A phenylalanine in a loop of kinase-associated protein B, from Bacillales, is the landmark of the site addressed by this 69-residue helical minibinder. Elsewhere the site offers a tryptophan and a tyrosine on strands, along with several basic side chains. All structures and effects on binding described here are computed estimates, plausible but not measured.

Target sequence: MIQTGTMVTALYKTGKYIGQVVNIKNDKALVEVHAVLKHPDQGDLHQYKQSDVGFFHQRKALAFQEKTWAPLSTVSAYEGEVPLYDHSLQTALTALEDVLKQRGDEWSARSLMCLESLKKEYVSLR

Starting binder sequence: SQSPHEEKVLDEYFDVHEKYMDAQEDPELSEAQKAQKRAEYEAFKRQQRVKMGGNAAEFDRFVRTLEAQ

The predicted pose of the binder on its target:
């Protein structure tokens, strides 16, 4: 049962996170991010994995303790260990980079450029 | 195609737009608080448009596309 205090997985803009439910209102859960499971994809989300879209944008992972509202129907209880945020972010970045390097097309190359820029932003925020 | 500067301007605007849309769906915000966030968003949009310089028309098309979603 999802209630305040429940550890959950939650999706936000193609990223996936472990977080704690800190409030529930109007069939939505306010999820406080504790770790990154999957780094969000880069580029235009409406033209998924296409490099010649009208806008190719960077998308940061949600920060440690950032809160976001998610529909209750889209979160799932999480009973595993919760890694340290910084380690989880690095693991998620590496996993996404490996997938992009294997794919090897122009969308992947542009995505890798965005991730390199984001790494600099993540470091400067520490 | 856009310059690296223009790409950054569009990326920053896109990020702010997504946060604005999230705020409009926030069940804890009052209508007055949502109106304030709309005013702040509109002001930021104007700032970003200025940063586009001679490509303000491209910014306007980007905004129309994004806000129509």
């Amino acid at each position: 049962m999802i209630q305040t205090g429940t550890m959950v997985t939650a999706l936000y803009k193609t990223g996936k996170y472990i977080g704690q439910v800190v409030n529930i209102k109007n069939d939505k859960a306010l999820v406080e991010v504790h770790a990154v499971l999957k780094h969000p994809d880069q580029g235009d989300l409406h033209q998924y994995k296409q490099s010649d879209v009208g806008f190719f944008h960077q998308r940061k992972a949600l920060a440690f303790q950032e809160k976001t509202w998610a529909p209750l129907s889209t979160v799932s209880a999480y009973e595993g260990e919760v890694p340290l945020y910084d380690h989880s972010l690095q693991t998620a970045l590496t996993a996404l980079e490996d997938v992009l390097k294997q794919r090897g097309d122009e969308w992947s190359a542009r995505s890798l450029m965005c991730l390199e820029s984001l790494k600099k932003e993540y470091v400067s925020l520490r | 195609s856009q310059s690296p500067h223009e790409e950054k301007v569009l990326d920053e605007y896109f990020d702010v737009h997504e946060k604005y849309m999230d705020a409009q769906e926030d069940p804890e915000l009052s209508e007055a608080q949502k109106a304030q966030k709309r005013a702040e968003y509109e002001a930021f949009k104007r700032q970003q448009r200025v940063k586009m310089g001679g490509n303000a028309a491209e910014f306007d098309r980007f905004v129309r596309t994004l806000e129509a979603q």

Initially, binder L10, D11 and F62 gather against target F55. Helix 1 continues past target R59 and Y12, and the following loop rests on target W69. Each candidate is built from and compared with the reference, the best design so far. Substitutions and unlabelled residues belong to the binder.

## Candidate 1

With L10W+E18Y+P27F, affinity for the target is predicted to fall sharply. In the reference, L10 lies against target F55, E18 forms a salt bridge with target R59, and loop residue P27 nestles among target K25, N26, K28 and W69. The candidate cannot be placed reliably. Aromatic bulk may crowd these sites, and tyrosine cannot replace the charge, but the effects are not separable.

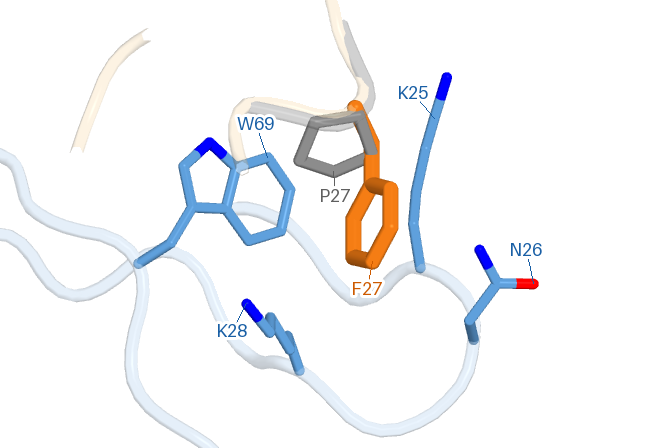
P27F beside target K25, N26, K28 and W69, with the old side chain gray, the new one orange and target residues blue. The close-ups each come from a single predicted structure, whose polar contacts are dashed; the text follows the consensus of the predictions, so the two can differ.

## Candidate 2

The prediction for L10F+D22V+E28Y is affinity-reducing. D22 in helix 1 normally hydrogen-bonds to target Y12, and E28 in the loop to target N23. Valine cannot make the former bond, and tyrosine may not fit the latter. These are inferences, since the candidate's binding geometry is uncertain.

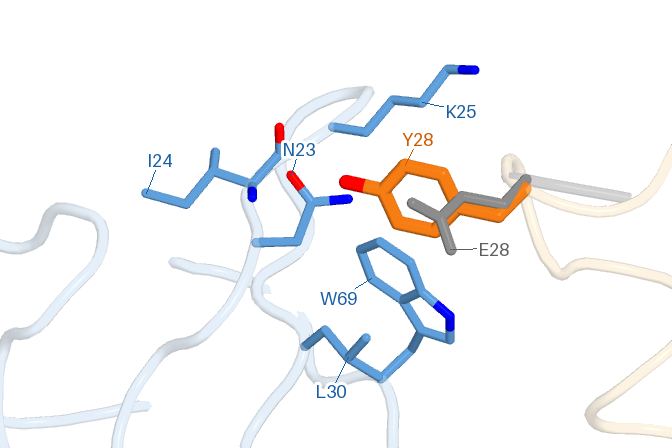
E28Y, overlaid on the reference pose, near target N23, K25 and W69.

## Candidate 3

The E6D+E18Q+Q48K change is expected to hurt binding. Of these positions, only E18 steadily engages the target in the reference. No dependable complex emerges, so loss of its charge pairing with target R59 is a plausible but unisolated cause.

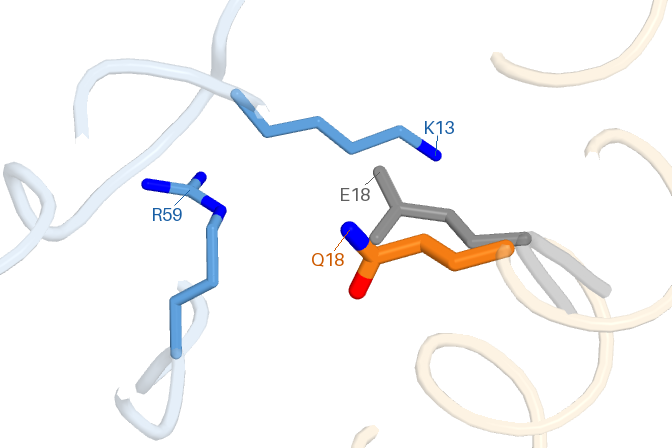
E18Q beside target K13 and R59.

## Candidate 4

Following F62Q, modelled binding is greatly enhanced. The helix 3 phenylalanine lies against target F55, whereas glutamine contacts target G54 and hydrogen-bonds to its backbone. An amide may anchor this loop more precisely than a ring does, at least in this sequence background. The candidate becomes the reference.

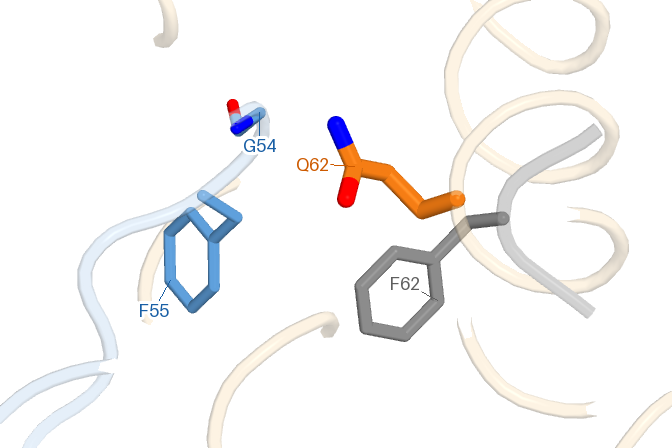
F62Q beside target G54 and F55.

## Candidate 5

With D11Q+V50A, predicted affinity increases. Q11 in helix 1 keeps the aspartate's contacts with target F55 and Q58, including the hydrogen bond to the latter's backbone, but leaves target H57. Elsewhere, Q62 now reaches target F55, and Q69 gains a hydrogen bond to target D44.

A longer, neutral amide may suit the target backbone better, although a contribution from V50A, away from the interface in helix 2, cannot be excluded. Both substitutions are carried forward.

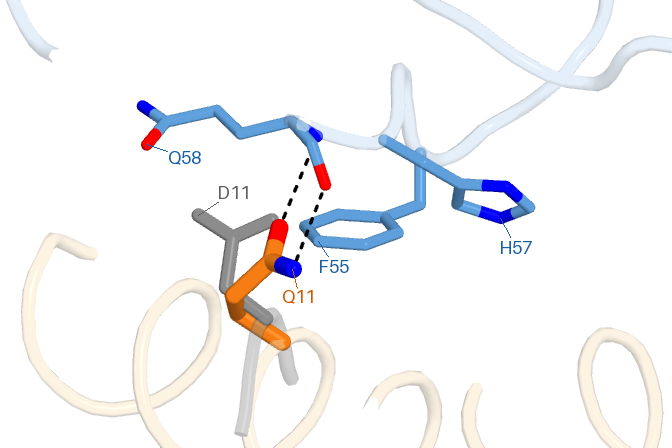
D11Q beside target F55, H57 and Q58.

## Candidate 6

Q62F is computed to be essentially affinity-neutral. Either side chain contacts target F55, and the candidate adds packing of E7 against target F55 and of E18 against target K13. The earlier advantage of glutamine thus appears to depend on context, fading once D11Q+V50A is present. The reference keeps Q62.

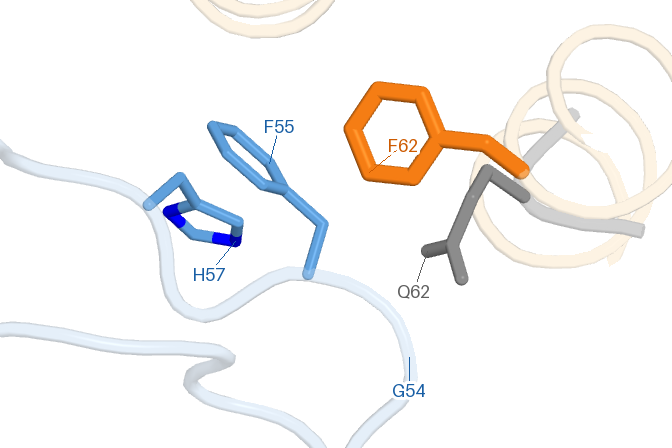
Q62F beside target G54, F55 and H57.

## Candidate 7

The D22I+D26V+P27W change is predicted to hurt binding severely. Isoleucine and valine cannot reproduce the hydrogen bonds from D22 to target Y12 and from D26 to target W69. Tryptophan also replaces a compact proline that probably shapes the binder loop. Any of these could matter, as no trustworthy arrangement is obtained.

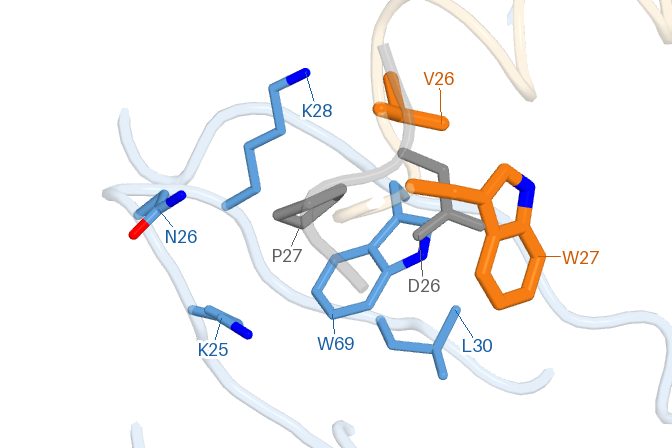
P27W+D26V, overlaid on the reference pose, near target K25, N26, K28 and W69.

## Candidate 8

Following F14G+E18P+D26P, expected binding is greatly reduced. Glycine removes the ring that lies against target H57, while the prolines remove carboxylates directed at target R59 and W69. Glycine and proline may also destabilize helix 1 itself. The binder's position on the target is left unresolved.

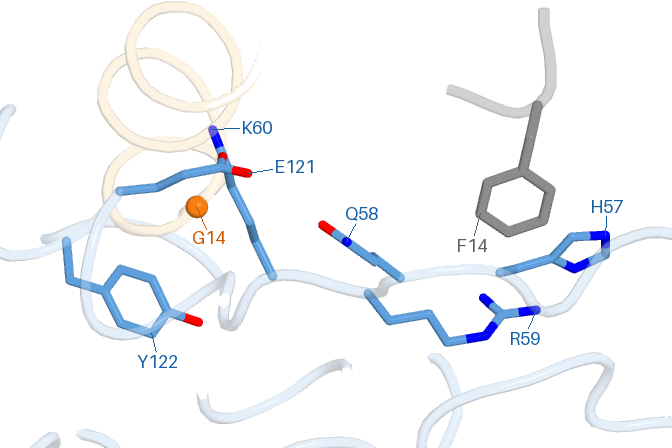
F14G, overlaid on the reference pose, near target H57, Q58 and R59.

## Candidate 9

With E31D, predicted affinity stays about where it is. Neither acid at this helix 2 position makes lasting contact with the target, so shortening the side chain presumably costs nothing at the interface. The reference is unchanged.

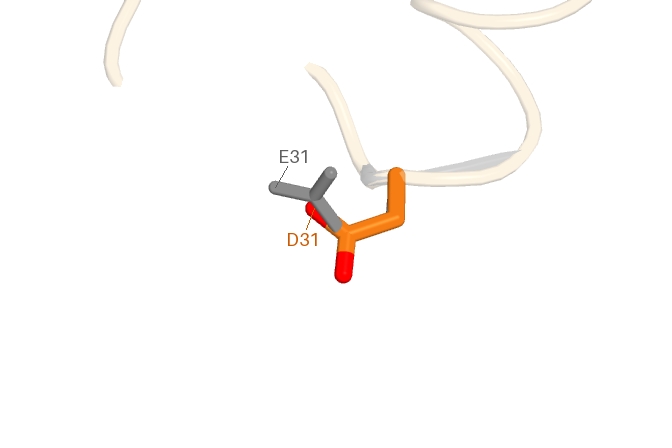
E31D, with no target residue near enough to be drawn.

## Candidate 10

The prediction for Q2L+H17Y+Q62F is roughly affinity-neutral. Near the N terminus, Q2 hydrogen-bonds to the backbone of target G54, and leucine trades that bond for contact with target F55. F62 meets target F55 and H57, while position 17 stays off the interface. Added packing may offset the lost bond, and the candidate is not adopted.

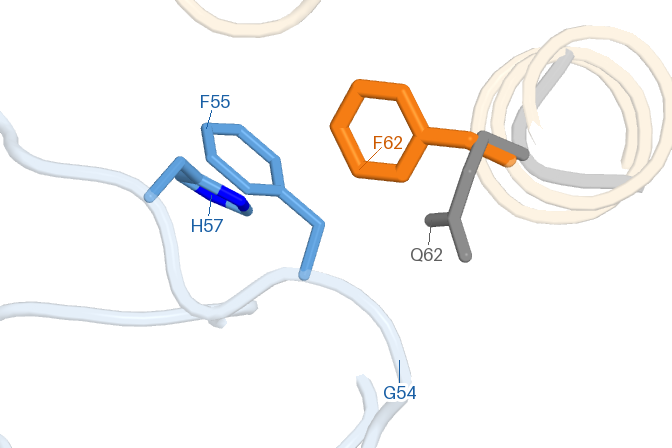
Q62F near target G54, F55 and H57.

## Candidate 11

The E58K change is modelled as about neutral for binding. Both side chains only graze target G54 from helix 3, which suggests that charge matters little here. The reference retains E58.

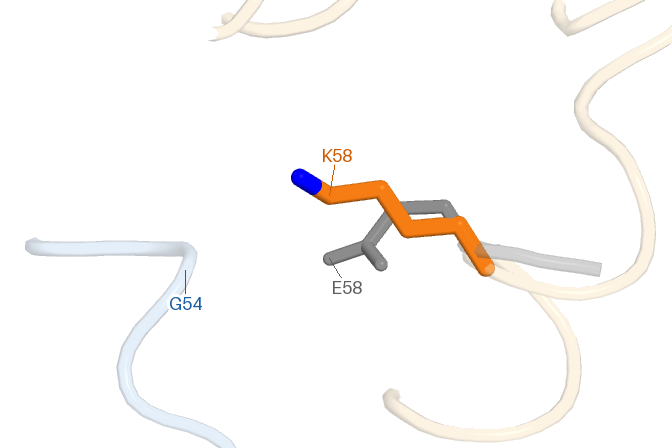
E58K beside target G54.

## Candidate 12

Following Q11L, predicted binding is greatly reduced. Leucine still touches target F55 and Q58, but the hydrogen bond to the target Q58 backbone disappears. Target F55 also loses its contact with Q62 while gaining one with E7. Aspartate and glutamine both make the backbone bond, so this single substitution suggests that position 11 needs a polar group as well as packing.

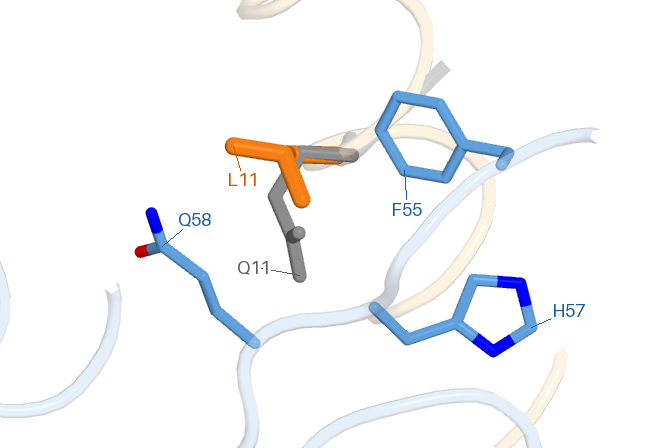
Q11L beside target F55, H57 and Q58.

## Candidate 13

With Q2E+D15L, affinity is expected to decrease. E2 lacks the glutamine's bond to the backbone of target G54, possibly because a carboxylate cannot donate a hydrogen bond. L15 in helix 1 gives up a marginal contact with target Q58. A new bond from Q11 to the backbone of target F56 apparently does not compensate, and either substitution could be responsible.

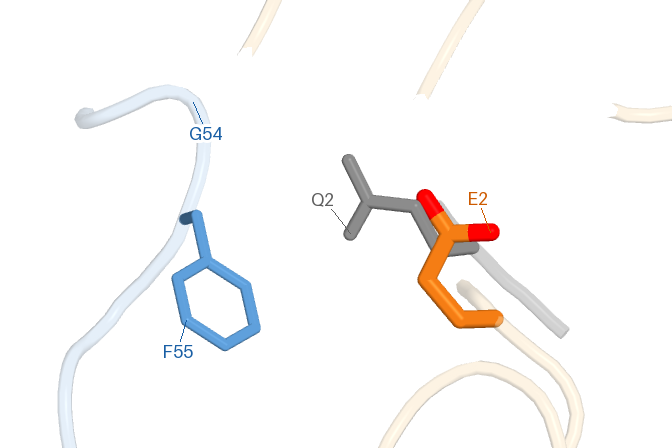
Q2E beside target G54 and F55.

## Candidate 14

H5E+T65R is computed to be about affinity-neutral. T65 in helix 3 only brushes target Q47, whereas arginine reaches target D44 and forms a salt bridge. Position 5 remains out of contact. Surface ion pairs often barely repay the cost of shedding water and ordering a long side chain, which may apply here. Neither substitution is kept.

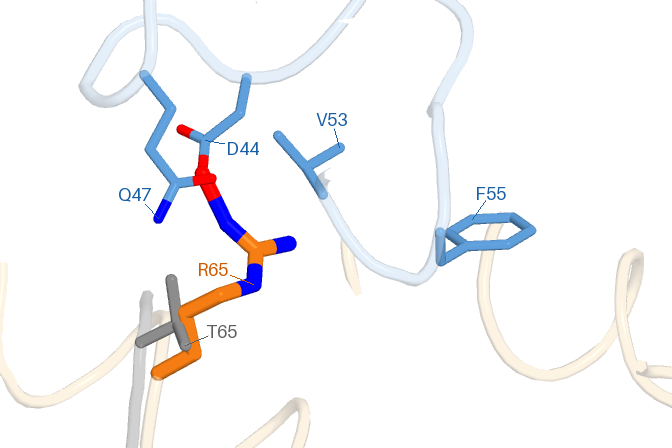
T65R near target D44, Q47, V53 and F55.

## Candidate 15

The E31D+E58L+Q62F change is predicted to help binding. F62 contacts target H57 in addition to target F55, and E7 also settles against target F55. Neither D31 nor L58 steadily touches the target.

E31D and Q62F are each computed to be about neutral alone, which points to E58L or to the combination. Leucine might stabilize helix 3, but the contacts do not explain the gain. All three substitutions enter the reference.

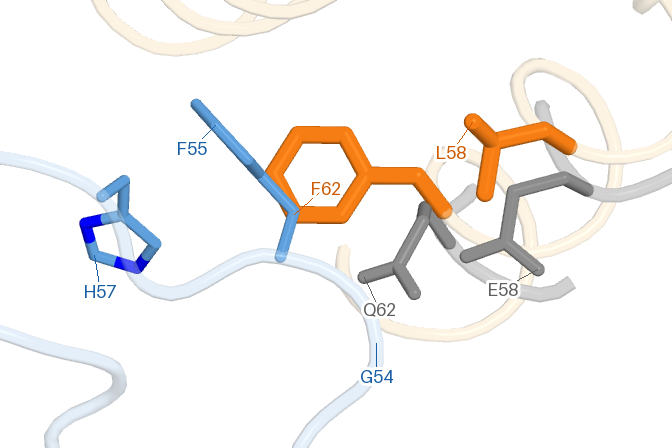
Q62F+E58L near target G54, F55 and H57.

## Candidate 16

Following Q2L+H5N+E7R, modelled binding is reduced. L2 again exchanges the bond to target G54 for packing against target F55, and N5 makes no stable contact. In helix 1, R7 leaves target F55 and brings positive charge near target R110. F62 also loses target H57, and Q69 its hydrogen bond to target H46. Repulsion and these losses may both contribute.

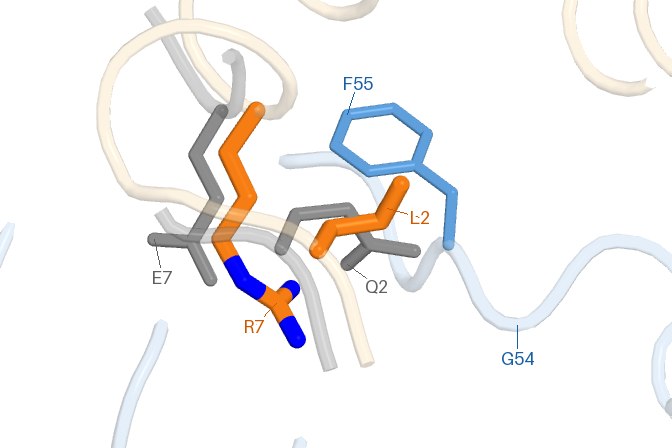
Q2L+E7R near target G54 and F55.

## Candidate 17

With D15A, predicted affinity decreases. D15 only skims target Q58, yet its replacement is accompanied by loss of the Q2 bond to target G54 and of the salt bridges from D22 to target K13 and from E25 to target K28. As in the candidate containing D15L, Q11 gains a bond to the target F56 backbone. The aspartate may therefore help set how helix 1 sits.

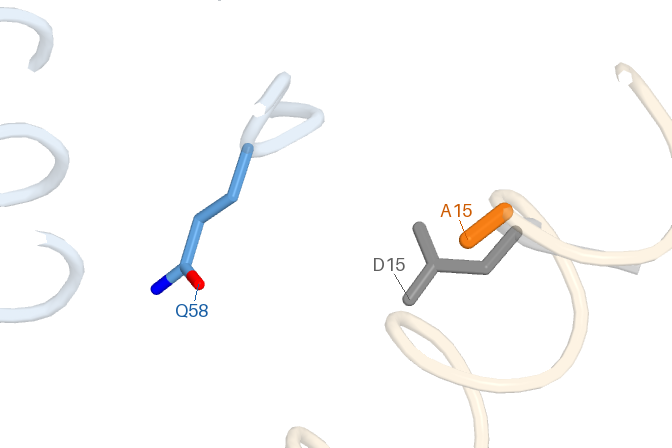
D15A beside target Q58.

## Candidate 18

The prediction for Q11E+D22E is strongly affinity-reducing. Q11E puts a charge where an amide bonds to the target Q58 backbone, and D22E lengthens a side chain that engages target Y12 and K13. Both look conservative, but these polar contacts may demand exact chemistry and reach. Without a credible bound structure or separate variants, the cause cannot be assigned.

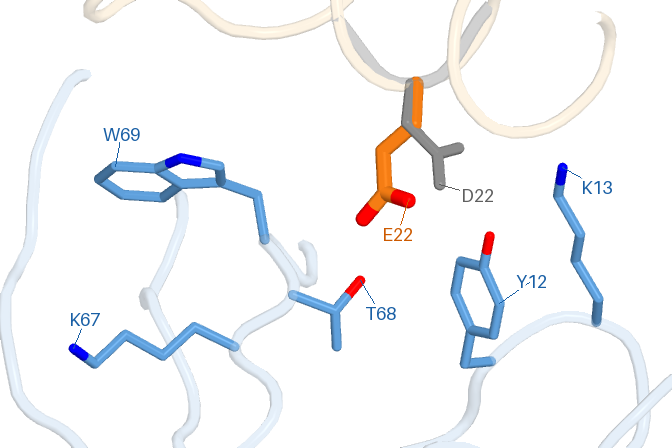
D22E, overlaid on the reference pose, near target Y12, K13 and W69.

## Candidate 19

The E7R+F14Y change is expected to hurt binding. R7 keeps contact with target F55, while Y14 stays against target H57 and adds a hydrogen bond to target R59. The contacts do not account for the decline. Both candidates containing E7R fare worse, although it is never tested alone. The reference stands.

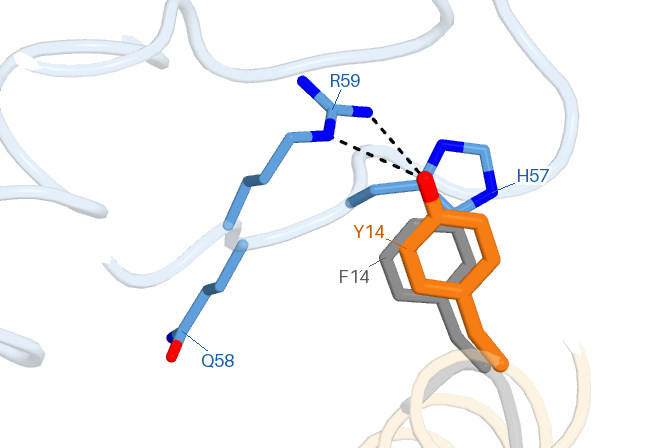
F14Y beside target H57, Q58 and R59.

## Final design and target preferences

Candidate 15 is the best design overall, with predicted binding far better than that of the start. It carries D11Q+E31D+V50A+E58L, and position 62 has returned to phenylalanine.

Final binder sequence: SQSPHEEKVLQEYFDVHEKYMDAQEDPELSDAQKAQKRAEYEAFKRQQRAKMGGNAALFDRFVRTLEAQ

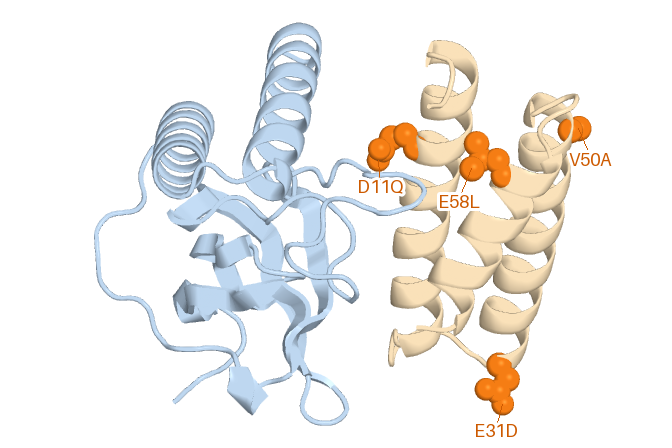
The final complex, with the target pale blue, the binder pale orange and side chains that differ from the start as orange spheres.

The predictions favor a binder that surrounds target F55 while hydrogen-bonding to the nearby backbone. E7, L10, Q11 and F62 supply the packing, F14 lies against target H57, and Q2 and Q11 bond to target G54 and Q58, respectively. Glutamine is strongly preferred to leucine at position 11. With D11Q+V50A in place, position 62 accepts glutamine or phenylalanine, and the best design pairs the ring with L58.

Along the rest of the site, the favored design is largely acidic. E18 pairs with target K13 and R59, D22 with target Y12 and K13, and E25 with target K28. D26, P27 and E28 fit around target W69, while K19 pairs with target E66 and Q69 bonds to target D44 and H46. Support for these residues comes from modelled contacts and, for some, combined substitutions, so their individual weights are uncertain.

The predictions also favor keeping D15, despite its slight contact. They disfavor combinations that replace the interface acids with hydrophobic residues, enlarge P27, put glycine or proline in helix 1, introduce arginine at position 7, or place glutamate at both 11 and 22. An added salt bridge or hydrogen bond does not by itself signal better predicted binding.